The target was a VOC domain-containing protein from Chromobacteriaceae.

Target sequence: MQDVLPNKETIMSPFVHWFEIPVTDFERAVAFYQQVFATTLRCRDFMGERNAVFTQADGSSQGCLLASPRLRPAAQGCRLYLDGGADVATLLARVPAAGGQVVLEKTALPEGLGHIGQFADPDGNIIGVHSAP

Starting minibinder: SASNELYRRLAELVKRFVEEKGIELDFDIDPDEDYSDVSPEALFLMFMAWARTLPEEYSEELARLLEEEYERFKREQ

Predicted starting complex, target first:
């Protein structure tokens, strides 16, 4: 598993410039992710397609939920691991009530690399999360 | 912000391009929308990705114009 640094402390350009999580029912997806991550997403249109942007504490972002006919949700493919906060278990506990399903419960990584988990969102995307030790 | 300035420049470029080519959009472009939360690099990639949704003849030309504008923007920073 590639363990990407949890924040942007480096001056160097990060390898991930932008990610897109495809969704079909935009309002449902926004509600799900806001509840699961206990955060507010910034919604706007870009070139006629609705985006909900994940904003970090410093006001920057690296990706969004995207409602587009050109990008479909899938359970297979690339696996994105997002910030699981202080404890992925806390985040994962919110998933069922928000309308998703926990796919991988909190799992410890070796060498003190923290913990991961995975959930399915309402569109069937499988998303990973990671929390630091 | 640098991101808002780039967004404005690229959005205005797209507006001029579609008008000149007679391309009708089913959405409006607001060059003053706030994109301060998105890096200039990500904005450029988003515009390039959108340009590829156009027919190949327009896509290639728009991509070149977007790249030229982004290179000018970077030199001004």
């Amino acid at each position: 598993m590639q363990d990407v640094l949890p924040n942007k402390e480096t001056i160097m350009s990060p390898f991930v410039h932008w990610f897109e999580i495809p969704v079909t029912d935009f309002e449902r997806a926004v509600a799900f992710y806001q509840q699961v991550f206990a955060t507010t997403l910034r919604c706007r249109d870009f070139m006629g397609e609705r985006n909900a942007v994940f904003t970090q504490a410093d006001g920057s972002s690296q990706g969004c939920l995207l409602a587009s006919p050109r990008l479909r949700p899938a359970a297979q493919g690339c696996r994105l691991y997002l910030d699981g906060g202080a404890d992925v278990a806390t985040l994962l506990a919110r998933v069922p009530a928000a309308g998703g399903q926990v796919v991988l419960e909190k799992t410890a990584l070796p060498e003190g690399l923290g913990h991961i988990g995975q959930f399915a969102d309402p569109d069937g995307n499988i998303i990973g999360v990671h929390s630091a030790p | 912000s640098a991101s808002n300035e780039l967004y404005r420049r690229l959005a205005e470029l797209v507006k001029r391009f579609v008008e000149e080519k007679g391309i009708e959009l089913d959405f409006d472009i607001d060059p003053d929308e706030d994109y301060s939360d998105v890096s200039p690099e990500a904005l450029f990639l988003m515009f390039m990705a959108w340009a590829r949704t156009l027919p190949e003849e327009y896509s290639e030309e728009l991509a070149r114009l977007l790249e030229e504008e982004y290179e000018r923007f970077k030199r001004e920073q």

Every structure and outcome here came from a model's prediction, and none from an experiment.

The first candidate changed the binder's Asp34 to Glu and Phe47 to Ser. Asp34, in a loop, had formed a salt bridge with the target's Arg42, while Phe47, on helix 2, had rested against the target's Phe46 and Met47. Predicted binding went down. Glu34 kept the bridge, but Ser47 only grazed Phe46. Losing the ring's hydrophobic cover probably outweighed small gains elsewhere, and the starting design remained the incumbent.

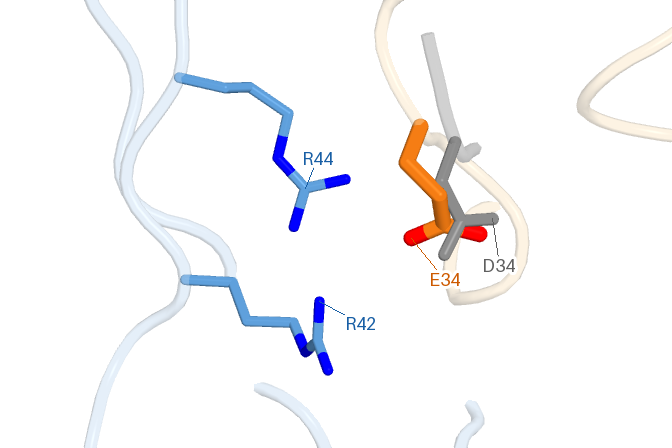
Asp34 to Glu beside the target's Arg42 and Arg44, with the old side chain gray, the new one orange and target residues blue. Throughout, dashed lines are the polar contacts of just the one model drawn; the description keeps to bonds found in a majority of the models.

Next came two loop replacements, Phe27 to Met and Tyr35 to Phe. Phe27 had covered the target's Met47 and Gly48, and Tyr35 had lain against its Arg44 and Phe46, hydrogen-bonding to the Asp45 backbone. The pair was predicted to be highly detrimental. The model could not place this binder reliably, so the missing ring and the missing hydroxyl both remained suspects.

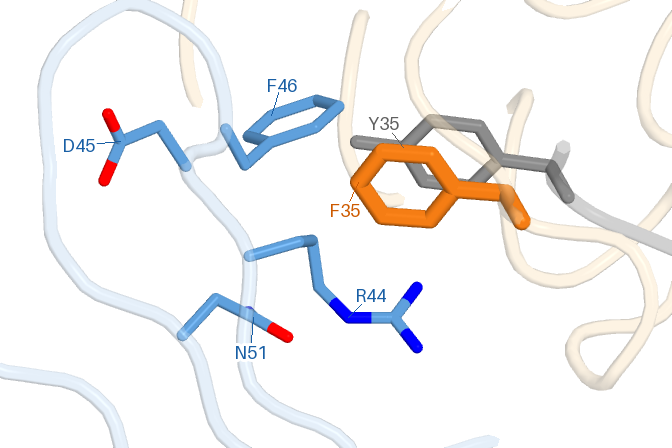
Tyr35 to Phe, with the target's Arg44, Asp45, Phe46 and Asn51.

Another candidate took that same Tyr35 to Trp, along with Trp50 to Phe on helix 2, where Trp50 had touched the target's Met47. Its modelled binding was stronger than the incumbent's, and both replacements were carried forward. Trp35 gave up the hydrogen bond but reached the target's Asn51, and Phe50 still met Met47. Nearby, the binder's Asp34 and Asp37 gained hydrogen bonds to the target's Arg44 and Thr55, respectively. The broader ring may have seated the loop better, though Phe50 could also have contributed.

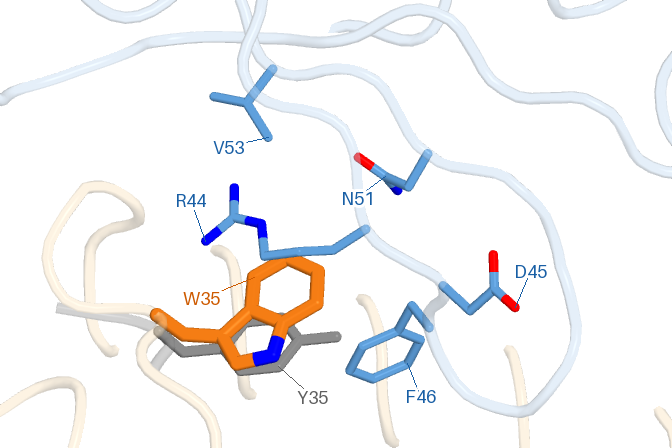
Tyr35 to Trp, with the target's Arg44, Asp45, Phe46, Asn51 and Val53.

Then Trp35 to Tyr was paired with Ala63 to Ser. Trp35 had spanned the target's Arg44, Phe46 and Asn51, whereas Ala63, on helix 3, had made no lasting contact. Predicted binding fell, and the incumbent stayed. Tyr35 recovered its hydrogen bond but lost Asn51, and the loop's recent gains disappeared. With Ser63 also off the interface, the smaller ring was the likelier cause.

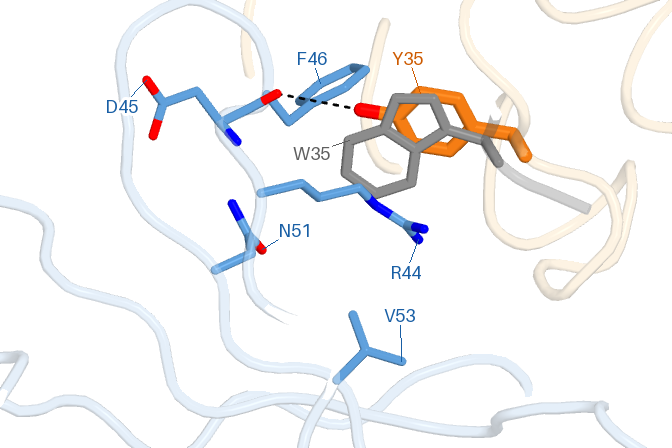
Trp35 to Tyr, with the target's Arg44, Asp45, Phe46, Asn51 and Val53.

The following candidate combined Ile29 to Asn with Met46 to Phe. The loop's Ile29 had touched the target's Met47, and Met46, on helix 2, had met the target's Trp18 and Phe46. These replacements were predicted to harm binding severely and were dropped. The new phenylalanine kept methionine's partners, and Asn29 even added a hydrogen bond to the Met47 backbone. The contacts did not explain the loss, although burying a polar amide or fitting a rigid ring could have been costly.

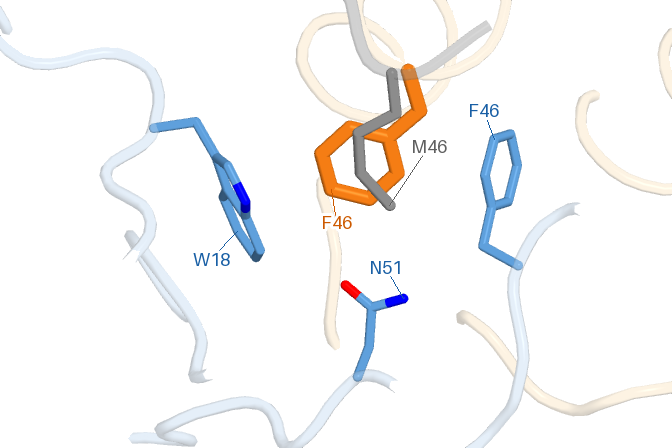
Met46 to Phe, with the target's Trp18, Phe46 and Asn51.

Val38 to Tyr came with Glu41 to Asp. The loop's Val38 had nestled against the target's Trp18 and Val53, while Glu41, on helix 2, had only brushed its His17. Modelled binding was far weaker than the incumbent's. Both new residues kept the old partners, but the binder's Asp37 lost the target's Thr55. The bulky tyrosine may have crowded its loop neighbor.

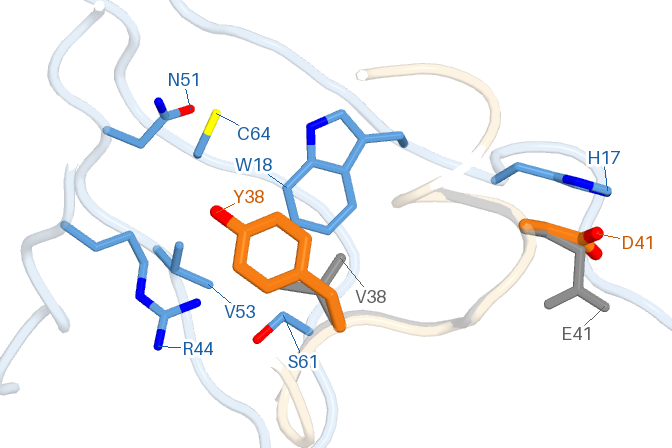
Val38 to Tyr and Glu41 to Asp, with target residues including His17, Trp18 and Val53.

Phe27 to Tyr and Phe47 to Trp altered rings that both touched the target's Met47, with Phe27 also on its Gly48 and Phe47 on its Phe46. Predicted binding dropped sharply, leaving the incumbent in place. The packing survived, and Tyr27 added a hydrogen bond to the Met47 backbone, yet the binder's Asp37 loosened its hold on the target's Thr55 and Ser61. Perhaps the larger rings disturbed how the whole binder sat.

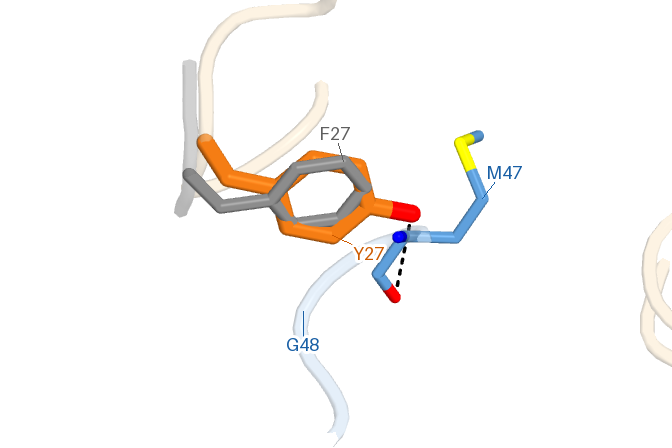
Phe27 to Tyr, with the target's Met47 and Gly48.

Phe27 to Ser was then joined with Asp34 to Glu. Phe27 had covered the target's Met47 and Gly48, and Asp34 had bridged to its Arg42, with backbone hydrogen bonds to Arg42 and Arg44. The combination was predicted to be very damaging and was set aside. Ser27 traded its packing for a hydrogen bond to the target's Asp45, and Glu34 lost the bridge. Either loss could have mattered, and new contacts from the binder's Tyr7 and Val14 to Met47 evidently did not compensate.

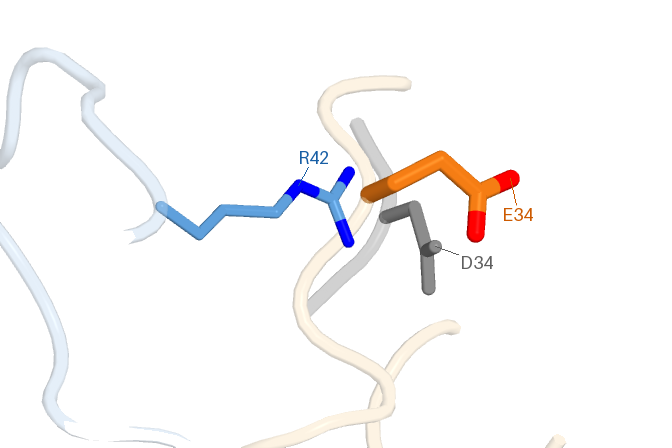
Asp34 to Glu, with the target's Arg42.

The next candidate changed Ser36 to Asn and Asp37 to Gln in the loop. Ser36 had skimmed the target's Arg42 and Gly59, while Asp37 had formed salt bridges with its Arg42 and Arg44 and hydrogen bonds with Thr55 and Ser61. Computed binding was much weaker than the incumbent's. Asn36 found no stable partner, and Gln37 kept hydrogen bonds to Thr55 and Ser61 but neither bridge. A neutral amide was probably a poor match for the arginines.

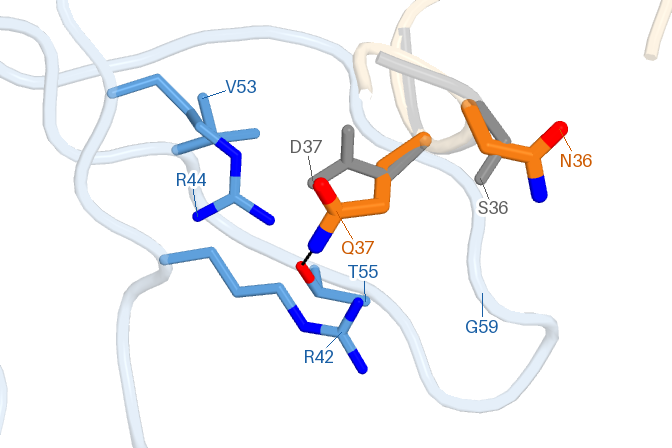
Asp37 to Gln and Ser36 to Asn, with the target's Arg42, Arg44, Val53, Thr55 and Gly59.

Val38 to Ile was tested alone, at the site against the target's Trp18 and Val53. Predicted binding declined, so valine stayed. The binder shifted, with Ile38 leaving Trp18 for the target's Arg42. The binder's Ser39 picked up the target's Gly59, but Asp34 lost its salt bridge and Asp37 lost Thr55. Taken with the tyrosine result, this suggested little room for anything beyond valine.

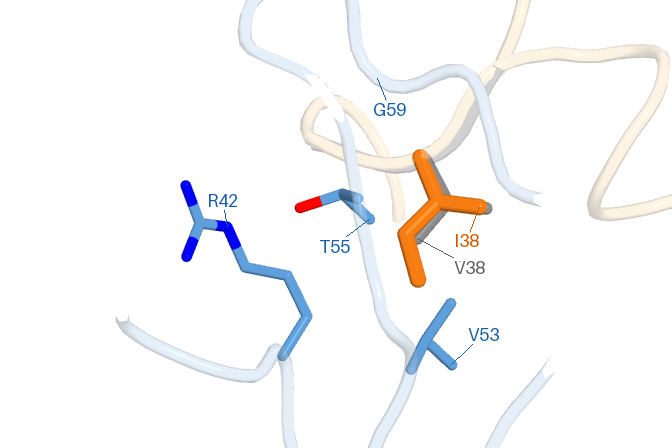
Val38 to Ile, with the old binder laid onto the new pose, beside the target's Arg42, Val53, Thr55 and Gly59.

Met46 to Arg was also tested alone, where methionine had lain against the target's Trp18 and Phe46. It was predicted to benefit binding, and this candidate became the incumbent. Arg46 kept that packing while adding a salt bridge to the target's Glu20 and a hydrogen bond to its Asn51. The long, flexible chain apparently did methionine's job while delivering a charged tip to polar partners.

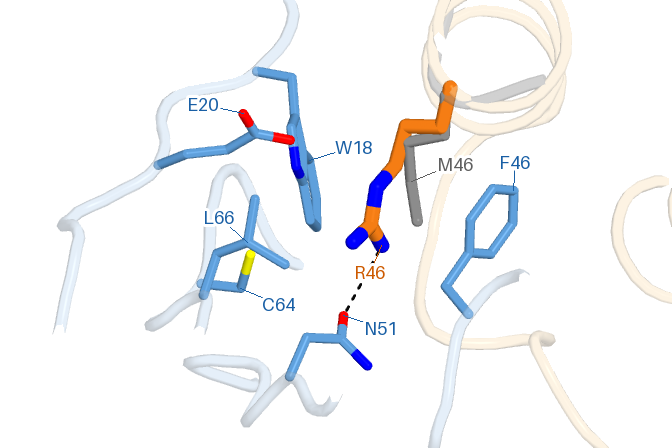
Met46 to Arg, with target residues including Trp18, Glu20, Phe46 and Asn51.

Ala42 to Ile enlarged a helix 2 residue that had touched the target's Trp18. Modelled binding was about as strong as the incumbent's, and alanine was retained. Ile42 reached the target's His17 as well, but the binder's Arg46 came off Trp18, so gain and loss may have cancelled.

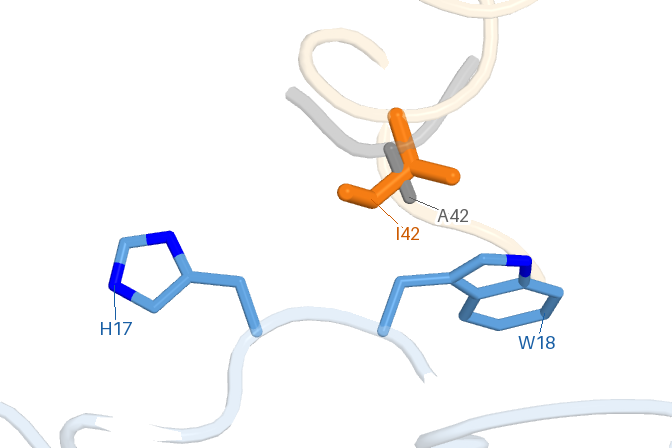
Ala42 to Ile, with the target's His17 and Trp18.

Glu41 to Gln and Ala49 to Lys changed helix 2 residues that had no persistent target contact in the incumbent. Predicted binding rose, and both were carried forward. Gln41 packed against the target's His17 and hydrogen-bonded to it, while Lys49 took over the bridge to the target's Glu20 from Arg46. Putting idle positions to work probably helped, though the credit could not be divided.

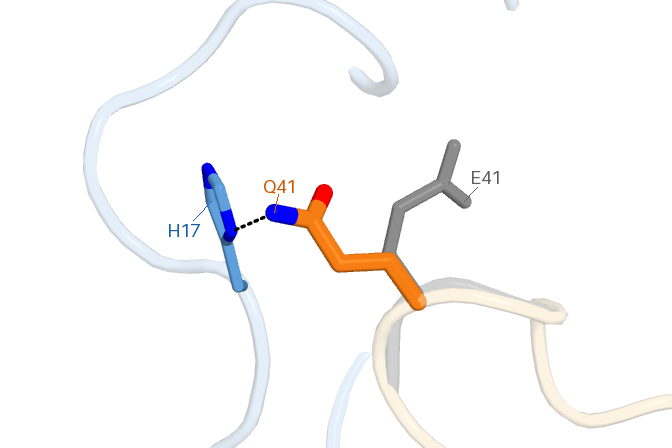
Glu41 to Gln, with the target's His17.

Lys49 to Tyr then replaced the binder's new partner for the target's Glu20. This was predicted to be detrimental, and lysine stayed. Tyr49 hydrogen-bonded to the target's Arg70, and the binder's Arg46 resumed bridging to Glu20. That fallback seemed less useful than having a positive charge at 49.

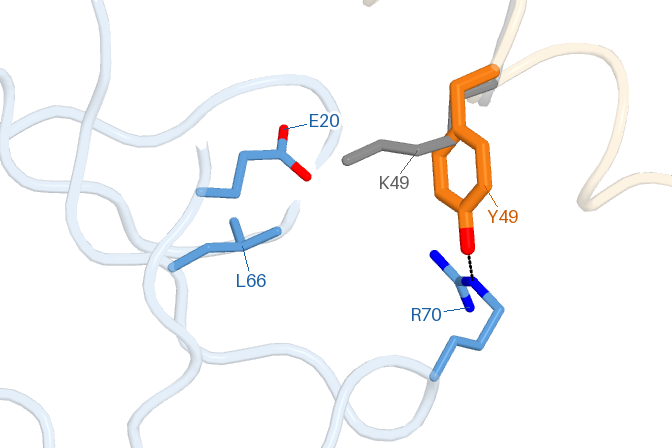
Lys49 to Tyr, with the target's Glu20, Leu66 and Arg70.

Asp37 to Thr accompanied Lys49 to Gln. Asp37 had held the target's Arg42, Arg44, Thr55 and Ser61, and Lys49 its Glu20. Computed binding was far weaker than the incumbent's. Thr37 kept only packing on Arg42 and the backbone link to Ser61, while Gln49 made no stable contact. Although the binder's Arg46 returned to Glu20, neutralizing both charges was probably too costly.

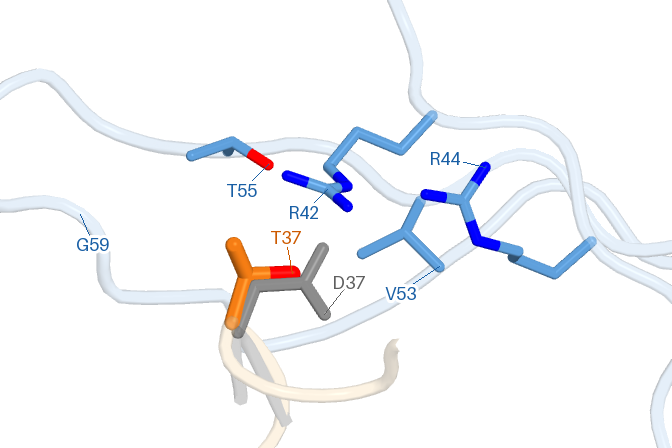
Asp37 to Thr, with the target's Arg42, Arg44, Val53, Thr55 and Gly59.

Another loop candidate carried Glu33 to Lys and Asp37 to Ser. Glu33 had only grazed the target's Arg44 and Asp45, while Asp37 had bridged to its Arg42 and Arg44. Predicted binding fell steeply, and the incumbent stood. No dependable pose emerged, but removing acids and adding a positive charge near those arginines was a plausible cause.

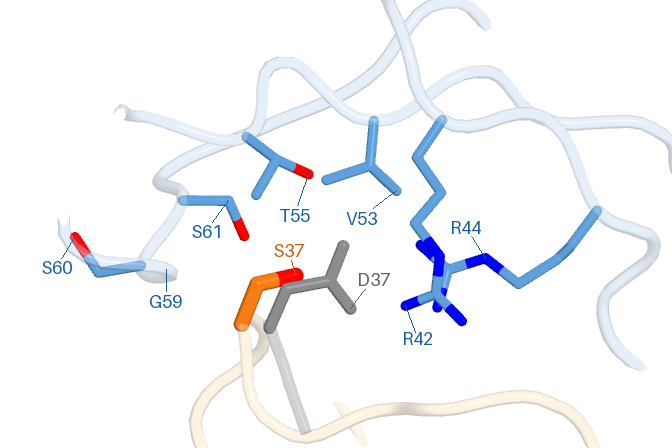
Asp37 to Ser, with the variant laid onto the earlier design's pose, beside target residues including Arg42, Arg44, Thr55 and Ser61.

Asp37 to Glu lengthened the acid facing the same target arginines, while Leu43 to Arg changed a helix 2 residue that had lightly touched the target's Phe46. The pair was predicted to be strongly detrimental and was not kept. Glu37 bridged to Arg42 but not Arg44, the binder's Val38 lost the target's Val53, and Arg43 found no partner. Length seemed to matter at 37 as well as charge, though Arg43 might have done its own harm.

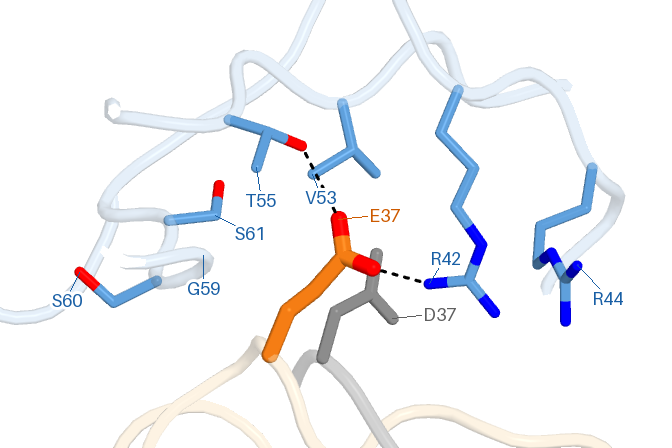
Asp37 to Glu, with target residues including Arg42, Arg44, Val53, Thr55 and Ser60.

Arg46 to His was combined with Lys49 to Gln. Arg46 had engaged the target's Trp18, Phe46 and Asn51, and Lys49 its Glu20. Modelled binding was much weaker than the incumbent's. His46 kept the packing and hydrogen-bonded to Trp18 and Glu20, but both it and the binder's Trp35 lost Asn51. Gln49 merely brushed the target's Glu20 and Arg70. Leaving Glu20 without a salt bridge was a likely part of the cost.

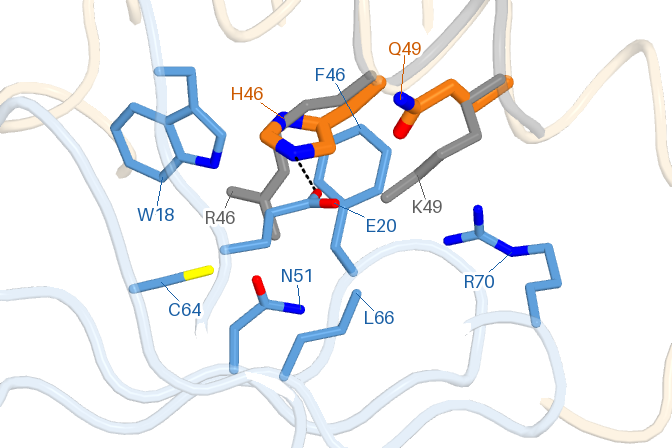
Arg46 to His and Lys49 to Gln, with target residues including Trp18, Glu20, Phe46, Asn51 and Arg70.

The best design overall therefore carried Tyr35 to Trp, Glu41 to Gln, Met46 to Arg, Ala49 to Lys and Trp50 to Phe. Its interface was modelled with confidence, and its predicted binding was far better than at the start.

Final sequence: SASNELYRRLAELVKRFVEEKGIELDFDIDPDEDWSDVSPQALFLRFMKFARTLPEEYSEELARLLEEEYERFKREQ

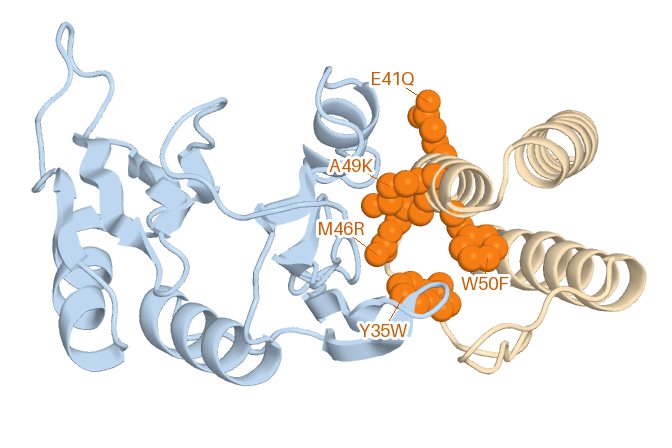
The whole final complex, with the target pale blue, the binder pale orange and the side chains that differ from the start as orange spheres.

So what did this target want? Around its Phe46 and Met47, the predictions favored a hydrophobic cover from the binder's Tyr7, Phe27, Ile29, Phe47 and Phe50. Facing its Arg42 and Arg44, they favored short acids at binder positions 34 and 37, flanked by a broad tryptophan at 35 and a compact valine at 38. Along helix 2, they favored arginine at 46 to pack on the target's Trp18 and Phe46 and reach its Asn51, lysine at 49 for its Glu20, and, less certainly, glutamine at 41 for its His17.

The predictions argued against enlarging Val38 and against trading Lys49 for a neutral residue. Every candidate that replaced the binder's Phe27, Asp37 or Phe47 also lost ground, although each carried a second replacement. Above all, the predictions favored additions that preserved the existing packing and charge pairs, and an extra hydrogen bond did not make up for losing them.